A tryptophan sits amid the helices of this binding site, with a loop at the start of the chain forming another part of the surface. The target is a MalT-like TPR region domain-containing protein from Methanosphaerula palustris, possibly just one domain of it, and the binder is a nanobody.

Target sequence: MILQVLGDRNGVMVCLKEQERICREFGNVEGLAYSLWGQMTIFEYQGRRTEASHTIEEALSLATKGDYTPLKAEIREMKEQFWL

Starting nanobody: QVQLQESGGGLVQAGGSLRLSCAASGRIFSNFAMGWFRQAPGKEREFVTAISLSDGSTNYADSVKGRFTISRDNAKNTAYLQMNSLKPEDTAVYYCAGFFINTGLGLLLLYYWGQGTQVTVSS

Backbone model:
Amino acid sequence: MILQVLGDRNGVMVCLKEQERICREFGNVEGLAYSLWGQMTIFEYQGRRTEASHTIEEALSLATKGDYTPLKAEIREMKEQFWL
Amino acid sequence: QVQLQESGGGLVQAGGSLRLSCAASGRIFSNFAMGWFRQAPGKEREFVTAISLSDGSTNYADSVKGRFTISRDNAKNTAYLQMNSLKPEDTAVYYCAGFFINTGLGLLLLYYWGQGTQVTVSS
């Protein structure tokens, strides 16, 4: 896997928000869920636990509806990591 | 949560070598990467390198390619940074970093930050 590093956390959030916008516009459910759990980690870093919780629950709902099994596993592990 | 314990660093003459270590403890995410940033006096913190603990994939900043090598020991959840051919420009505080890997985007999500260790390269 090729690892991407986007500098600081603000640049990562900009990227994730743009990915979210595109996925919502074009109906890319799997991509949307990946962008949302990425955003959740930034909310958690900032101490924004309510936003993190809402964001990861939306991501899980999308992964469940789409039956994206590897993504569901990633999201569940992420929830355990942060006790969400 | 994850704690990062850094070691290594110090003073070395130009052309010399140093090895940094960073050990992660706690509940570590399955798709996890470890690496380093550095911050020289008066400069912004910059990415140096990272390695995936999942598959060993690496990323190096252009300024260190060919001189620095990152490696891992998954049994110890530890990353190592071998720094060779050191230059005075490499003088900085080196910070171990822990990342979640977002596999769908191939993106490193920086979350954990070490205390920093000073590396000083004299002429």

Every structure here is a prediction, and every outcome is inferred from those models rather than measured. Residues are numbered sequentially along each chain, without an antibody numbering scheme. Each trial makes two substitutions in the nanobody and is compared with the working design, the best so far, which changes only when predicted affinity increases.

## Trial 1: Phe29Ser and Tyr111His

In CDR1, Phe29 rests against the target's Trp37, Glu77 and Met78. In CDR3, Tyr111 lies against target Glu44, Tyr45 and Phe82. With both replaced, predicted affinity holds roughly steady, and the starting design stays.

Ser29 hydrogen-bonds to target Glu77, while His111 keeps the tyrosine's partners and bonds to the backbone of target Thr41. New polar contacts may offset the lost phenyl ring.

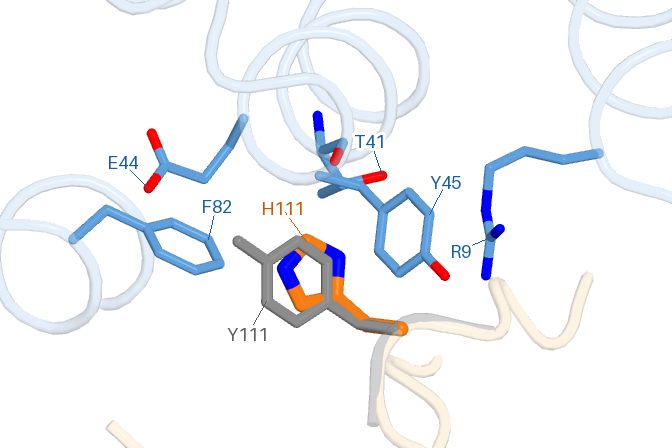
Tyr111His near target Thr41, Glu44, Tyr45 and Phe82, with the old side chain gray, the new one orange and target residues blue. The close-ups each come from a single predicted structure, whose polar contacts are dashed; the text follows the consensus of the predictions, so the two can differ.

## Trial 2: Leu105Ile and Tyr111Trp

Leu105 in CDR3 only grazes target Gln4, Leu16, Gln19 and Tyr34, while Tyr111 fills its patch beside target Tyr45 and Phe82. Predicted affinity decreases sharply.

No reliable bound structure emerges. Tryptophan may be too bulky, or isoleucine's branch near the backbone may distort the loop.

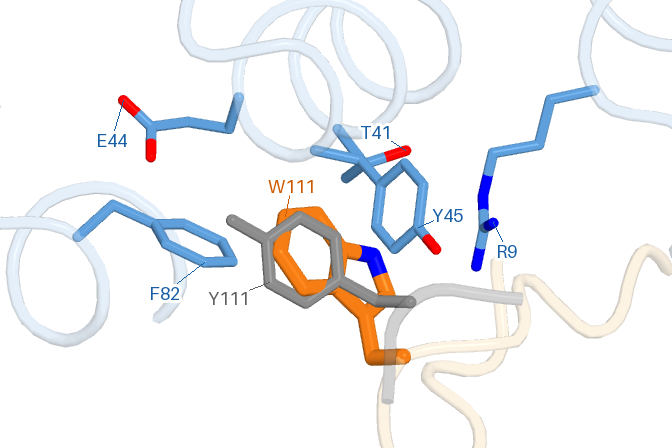
Tyr111Trp beside target Glu44, Tyr45 and Phe82.

## Trial 3: Asp55Phe and Gly106Tyr

Asp55 in CDR2 hydrogen-bonds to the backbone of target Met1, and Gly106 in CDR3 pairs backbone to backbone with target Gln4. Predicted affinity increases, and both substitutions enter the working design.

Both new rings settle against target Met1, and the bond to Gln4 survives. Covering methionine's hydrophobic side chain probably outweighs the lost hydrogen bond and some lost packing by the nanobody's Ser57 and Ile101. Neither ring can be credited alone.

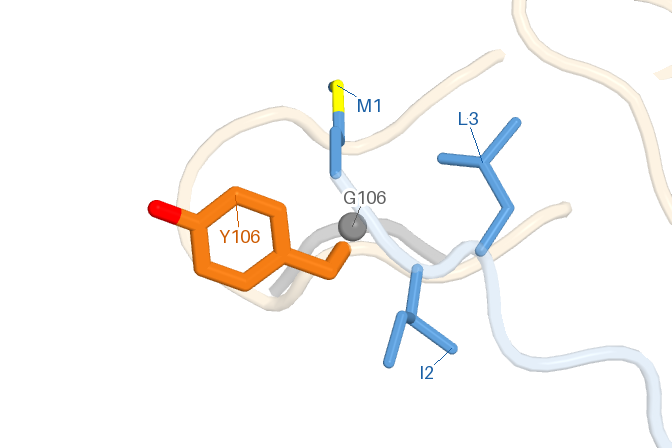
Gly106Tyr next to target Met1, Ile2 and Leu3.

## Trial 4: Ser30Asp and Leu110Ile

Ser30 in CDR1 hydrogen-bonds to target Glu77 through both side chain and backbone. The backbone of Leu110 in CDR3 bonds to target Arg9. The pair brings a large decrease in predicted affinity.

The binding mode becomes uncertain. Aspartate places a negative charge beside a glutamate, so repulsion is plausible, though isoleucine may contribute.

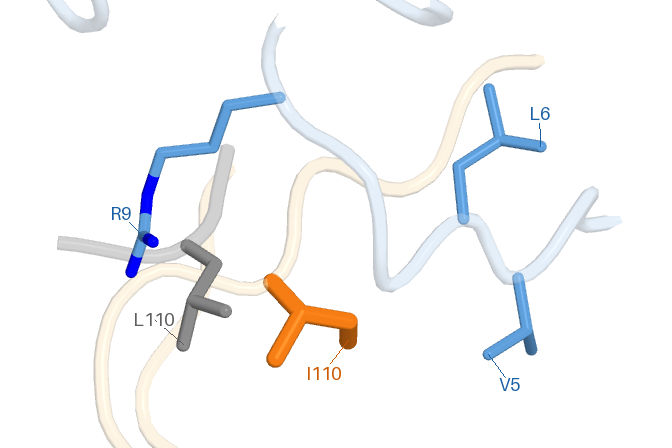
Leu110Ile near target Val5, Leu6 and Arg9.

## Trial 5: Thr103Ile and Leu107Asn

Within CDR3, Thr103 touches and hydrogen-bonds to target Glu74, and Leu107 leans on target Gln4 and Leu16. Here predicted affinity decreases steeply.

The model cannot place the nanobody with confidence. Each substitution plausibly mismatches its surroundings: isoleucine offers the acid no hydroxyl, and asparagine puts a polar amide against a leucine.

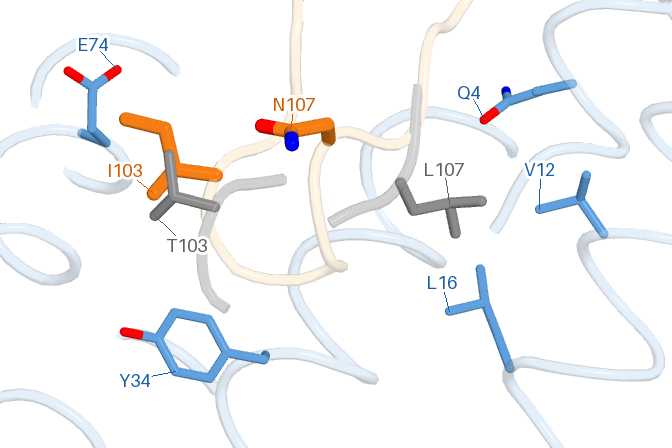
Thr103Ile and Leu107Asn among target Gln4, Leu16, Tyr34 and Glu74.

## Trial 6: Leu109Ile and Leu110Pro

Leu109 in CDR3 sits against target Trp37 and Gly38, next to Leu110 and its backbone bond to target Arg9. The result is an increase in predicted affinity, so both are carried forward.

Ile109 contacts target Val12 and Gly38. Pro110 only brushes the target, and both it and Tyr111 give up backbone bonds to Arg9. These contacts hardly explain the gain. Perhaps the more constrained residues hold the loop in its bound shape.

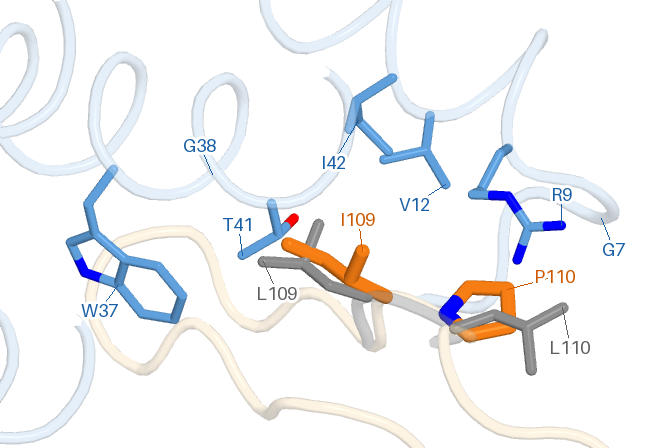
Leu109Ile and Leu110Pro near target Arg9, Val12, Trp37 and Gly38.

## Trial 7: Ser30Thr and Phe100Leu

Ser30 bonds to target Glu77, while Phe100 in CDR3 nestles among target Trp37, Thr41, Met78, Gln81 and Phe82. Predicted affinity is essentially unchanged, and neither substitution is kept.

Threonine preserves serine's hydrogen bonds. Leu100 reaches only target Thr41 and Phe82, and Tyr112 loses its bond to target Gln81. Extra packing by the nanobody's Phe29 and Asn102 may compensate.

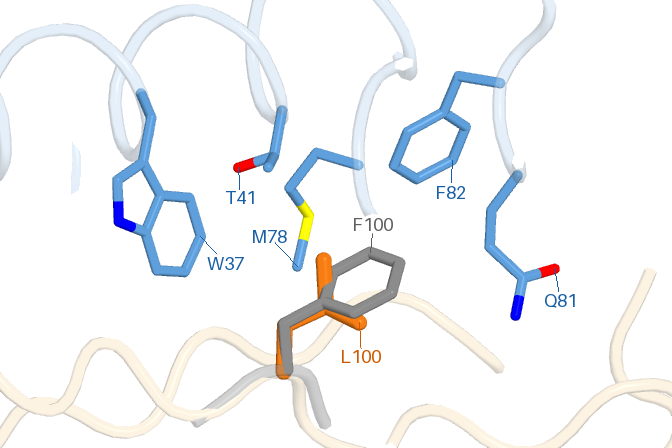
Phe100Leu amid target Trp37, Thr41, Met78, Gln81 and Phe82.

## Trial 8: Ile28Tyr and Tyr106Asp

Ile28 in CDR1 skims target Glu77 and Gln81. Tyr106 covers target Met1 and bonds to the Gln4 backbone. This time predicted affinity decreases.

Tyr28 remains peripheral, and Asp106 keeps the backbone bond but loses Met1. Exchanging a ring for a short, charged side chain beside methionine is the likelier cause.

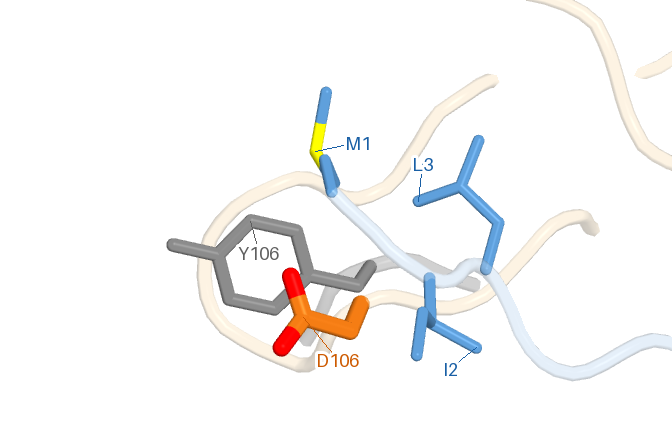
Tyr106Asp beside target Met1, Ile2 and Leu3.

## Trial 9: Ser52Thr and Tyr111His

Ser52 in CDR2 has only marginal contact with target Leu3, whereas Tyr111 now meets target Thr41, Glu44, Tyr45 and Phe82. A large decrease in predicted affinity follows.

Thr52 stays marginal. His111 again bonds to the backbone of target Thr41 but loses Glu44. Such modest changes do not explain the size of the drop. Histidine is tolerated in trial 1, so either threonine or the changed background may be responsible.

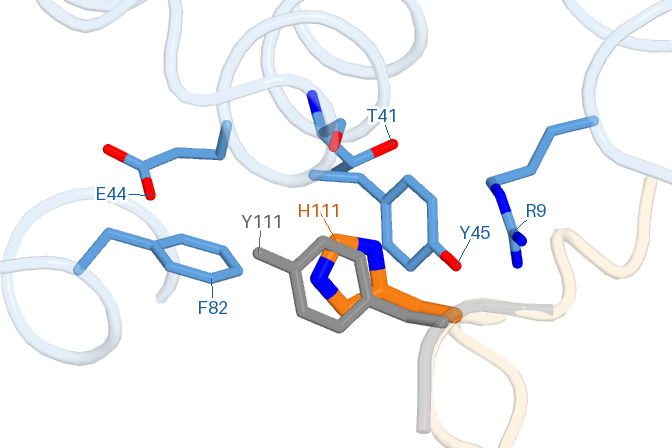
Tyr111His with target Thr41, Glu44, Tyr45 and Phe82.

## Trial 10: Tyr106Gln and Tyr111Thr

One tyrosine lies on target Met1, the other on the patch around target Tyr45 and Phe82. With both replaced, predicted affinity decreases greatly.

There is no dependable model of the complex. Smaller polar side chains probably leave both surfaces poorly covered.

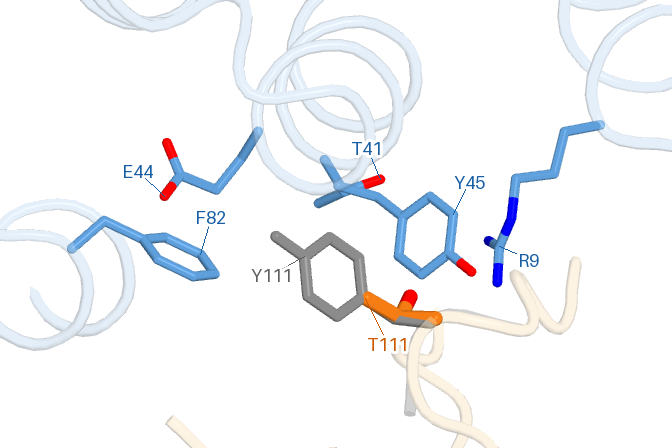
Tyr111Thr near target Thr41, Tyr45 and Phe82.

## Trial 11: Asn102Leu and Tyr111Asn

Asn102 in CDR3 rests on target Trp37 and hydrogen-bonds to the backbone of target Tyr34. Tyr111 again starts against target Tyr45 and Phe82. Predicted affinity decreases markedly.

The nanobody's placement is unresolved. Leucine's side chain cannot hydrogen-bond, and asparagine lacks tyrosine's broad face, so either loss could be responsible.

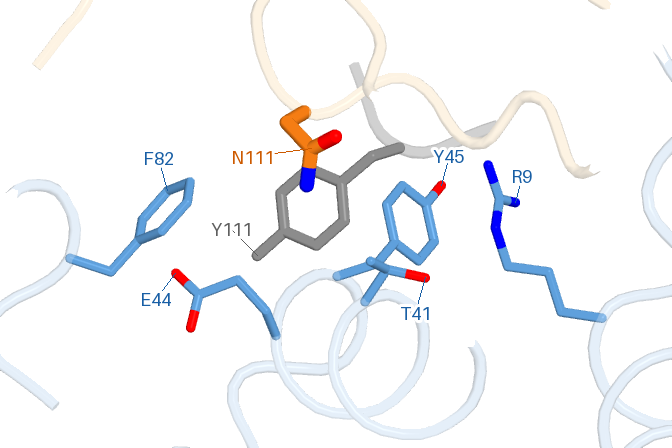
Tyr111Asn alongside target Glu44, Tyr45 and Phe82.

## Trial 12: Thr103His and Leu107Gly

Thr103 bonds to target Glu74, and Leu107 fits against target Gln4, Leu6 and Leu16. The decrease in predicted affinity is large.

No trustworthy arrangement is found. Histidine can hydrogen-bond but may not fit in threonine's space, while glycine removes a hydrophobic side chain and probably loosens the loop.

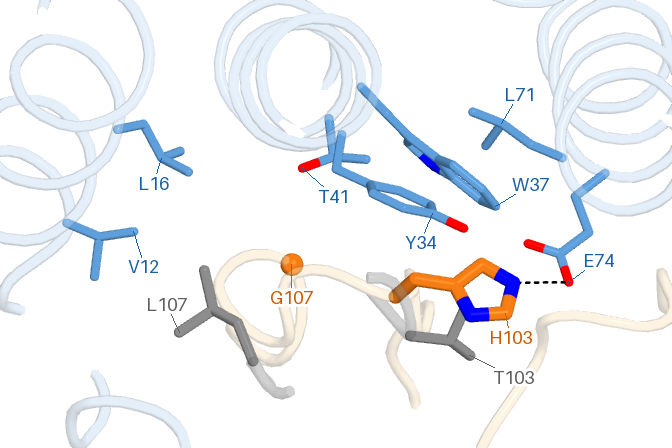
Thr103His and Leu107Gly near target Leu16, Tyr34, Trp37 and Glu74.

## Trial 13: Phe100Ile and Tyr112Lys

Phe100 fills the hollow by target Trp37, Met78 and Phe82, and Tyr112 in CDR3 hydrogen-bonds to target Gln81. Together the substitutions make predicted affinity decrease sharply.

Ile100 retains only target Met78, Lys112 just grazes target Tyr45, and Tyr111 slips off target Thr41. The Gln81 bond also vanishes in trial 7 without net cost, which suggests that isoleucine fills the hollow less well than leucine, although lysine may share the blame.

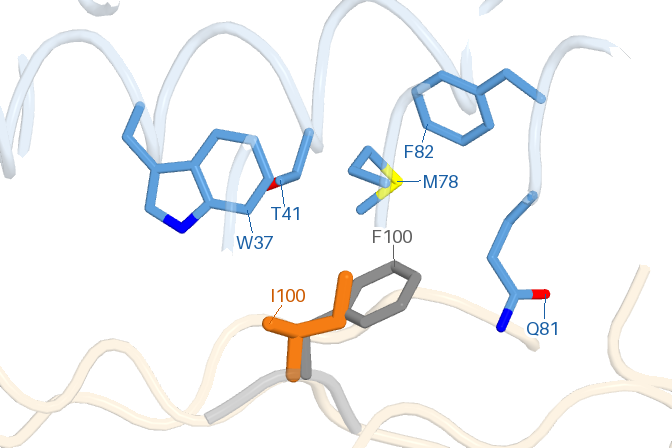
Phe100Ile among target Trp37, Thr41, Met78 and Phe82.

## Trial 14: Leu105Ile and Tyr106Met

In the working design, Leu105 lies against target Tyr34 and Ser35, and its backbone bonds to target Gln4. Tyr106 covers target Met1. Predicted affinity decreases with this pair.

Ile105 trades leucine's contacts for target Gln19, while Met106 keeps both Met1 and its own bond to Gln4. The shift at position 105 is the more visible explanation, but methionine may also cover less than a ring.

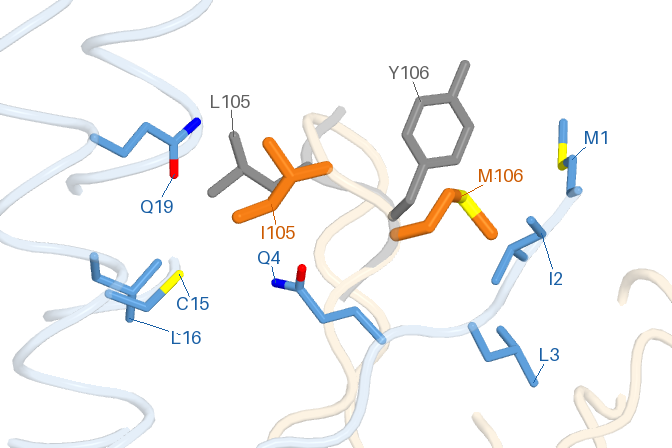
Leu105Ile and Tyr106Met near target Met1, Gln4, Leu16 and Gln19.

## Trial 15: Ile101Val and Leu105Phe

Ile101 in CDR3 touches target Leu3, and Leu105 meets target Gln4, Tyr34 and Ser35. Again the decrease in predicted affinity is steep.

The complex cannot be modelled reliably. Both substitutions stay hydrophobic, so shape is the likely problem: valine may fall short, or phenylalanine may crowd its neighbours.

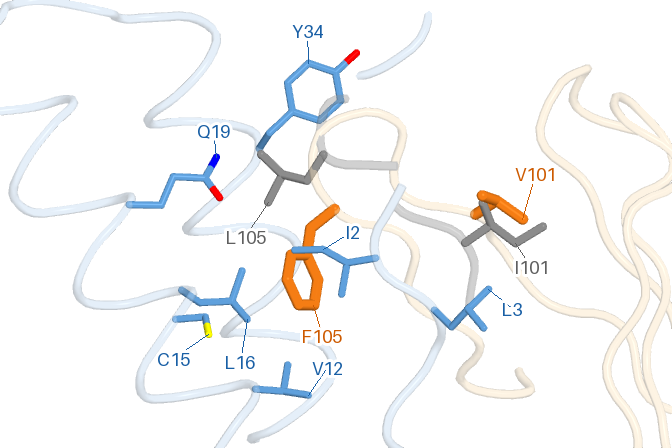
Ile101Val and Leu105Phe near target Leu3, Leu16, Gln19 and Tyr34.

## Trial 16: Asn102His and Leu108Met

Asn102 engages target Tyr34 and Trp37. Leu108 in CDR3 lies across target Leu3 and Val5 and pairs with the Gln4 backbone. Predicted affinity decreases by a wide margin.

No convincing bound state appears. Histidine may miss asparagine's hydrogen-bond geometry, and flexible methionine may fit less snugly than leucine.

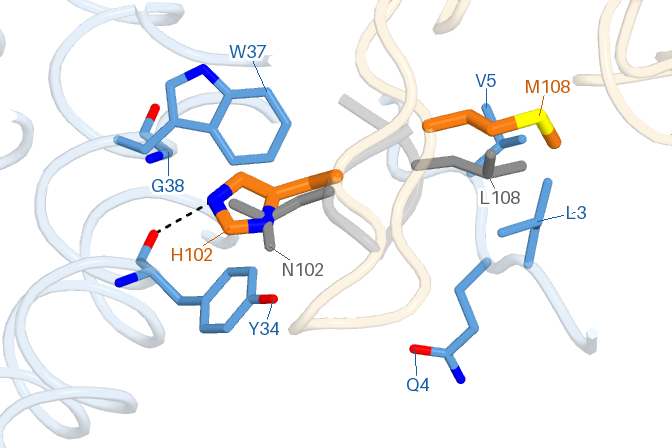
Asn102His and Leu108Met near target Leu3, Val5, Tyr34 and Trp37.

## The resulting design

The best design overall comes from trial 6 and carries Asp55Phe, Gly106Tyr, Leu109Ile and Leu110Pro. Its predicted affinity is far higher than that of the start, and its interface is modelled with confidence.

Final nanobody: QVQLQESGGGLVQAGGSLRLSCAASGRIFSNFAMGWFRQAPGKEREFVTAISLSFGSTNYADSVKGRFTISRDNAKNTAYLQMNSLKPEDTAVYYCAGFFINTGLYLLIPYYWGQGTQVTVSS

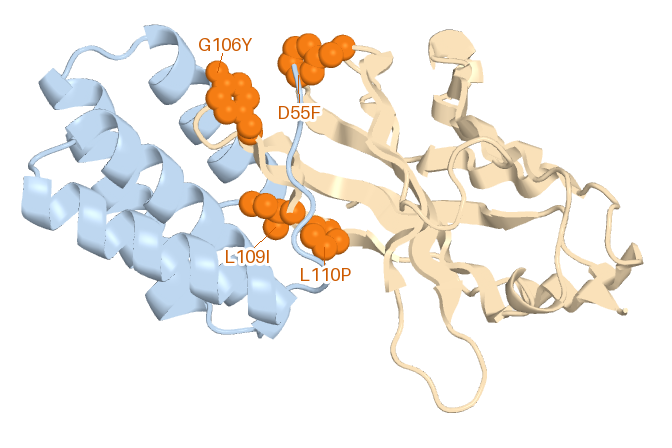
The whole final complex, with the target pale blue, the nanobody pale orange and side chains that differ from the start as orange spheres.

## What this target wants

Because substitutions come in pairs, preferences at single positions remain inferences. Along the target's opening loop, the predictions favor hydrophobic cover: aromatic rings at nanobody positions 55 and 106 over target Met1, and Ile101, Leu107 and Leu108 against the target's leucines and valine. The backbones of nanobody residues 105, 106 and 108 bond to target Gln4.

On the helices, the models favor Phe100 in the hollow by target Trp37 and Phe82, with leucine tolerated alongside Thr30. They also favor tyrosine at 111, leucine at 105 and the Ile109–Pro110 pair. Compact polar side chains complete the interface: serine or threonine at 30 for target Glu77, Asn102 for the target's Tyr34 backbone, and Thr103 for target Glu74.

The predictions argue against acidic side chains facing target Glu77 or Met1, small polar or oversized ones at 111, and loss of the hydrophobic side chain at 107. Even mild swaps at 52, 100, 101, 105 and 108 appear in pairs with lower predicted affinity, so shape seems to matter as much as chemical class.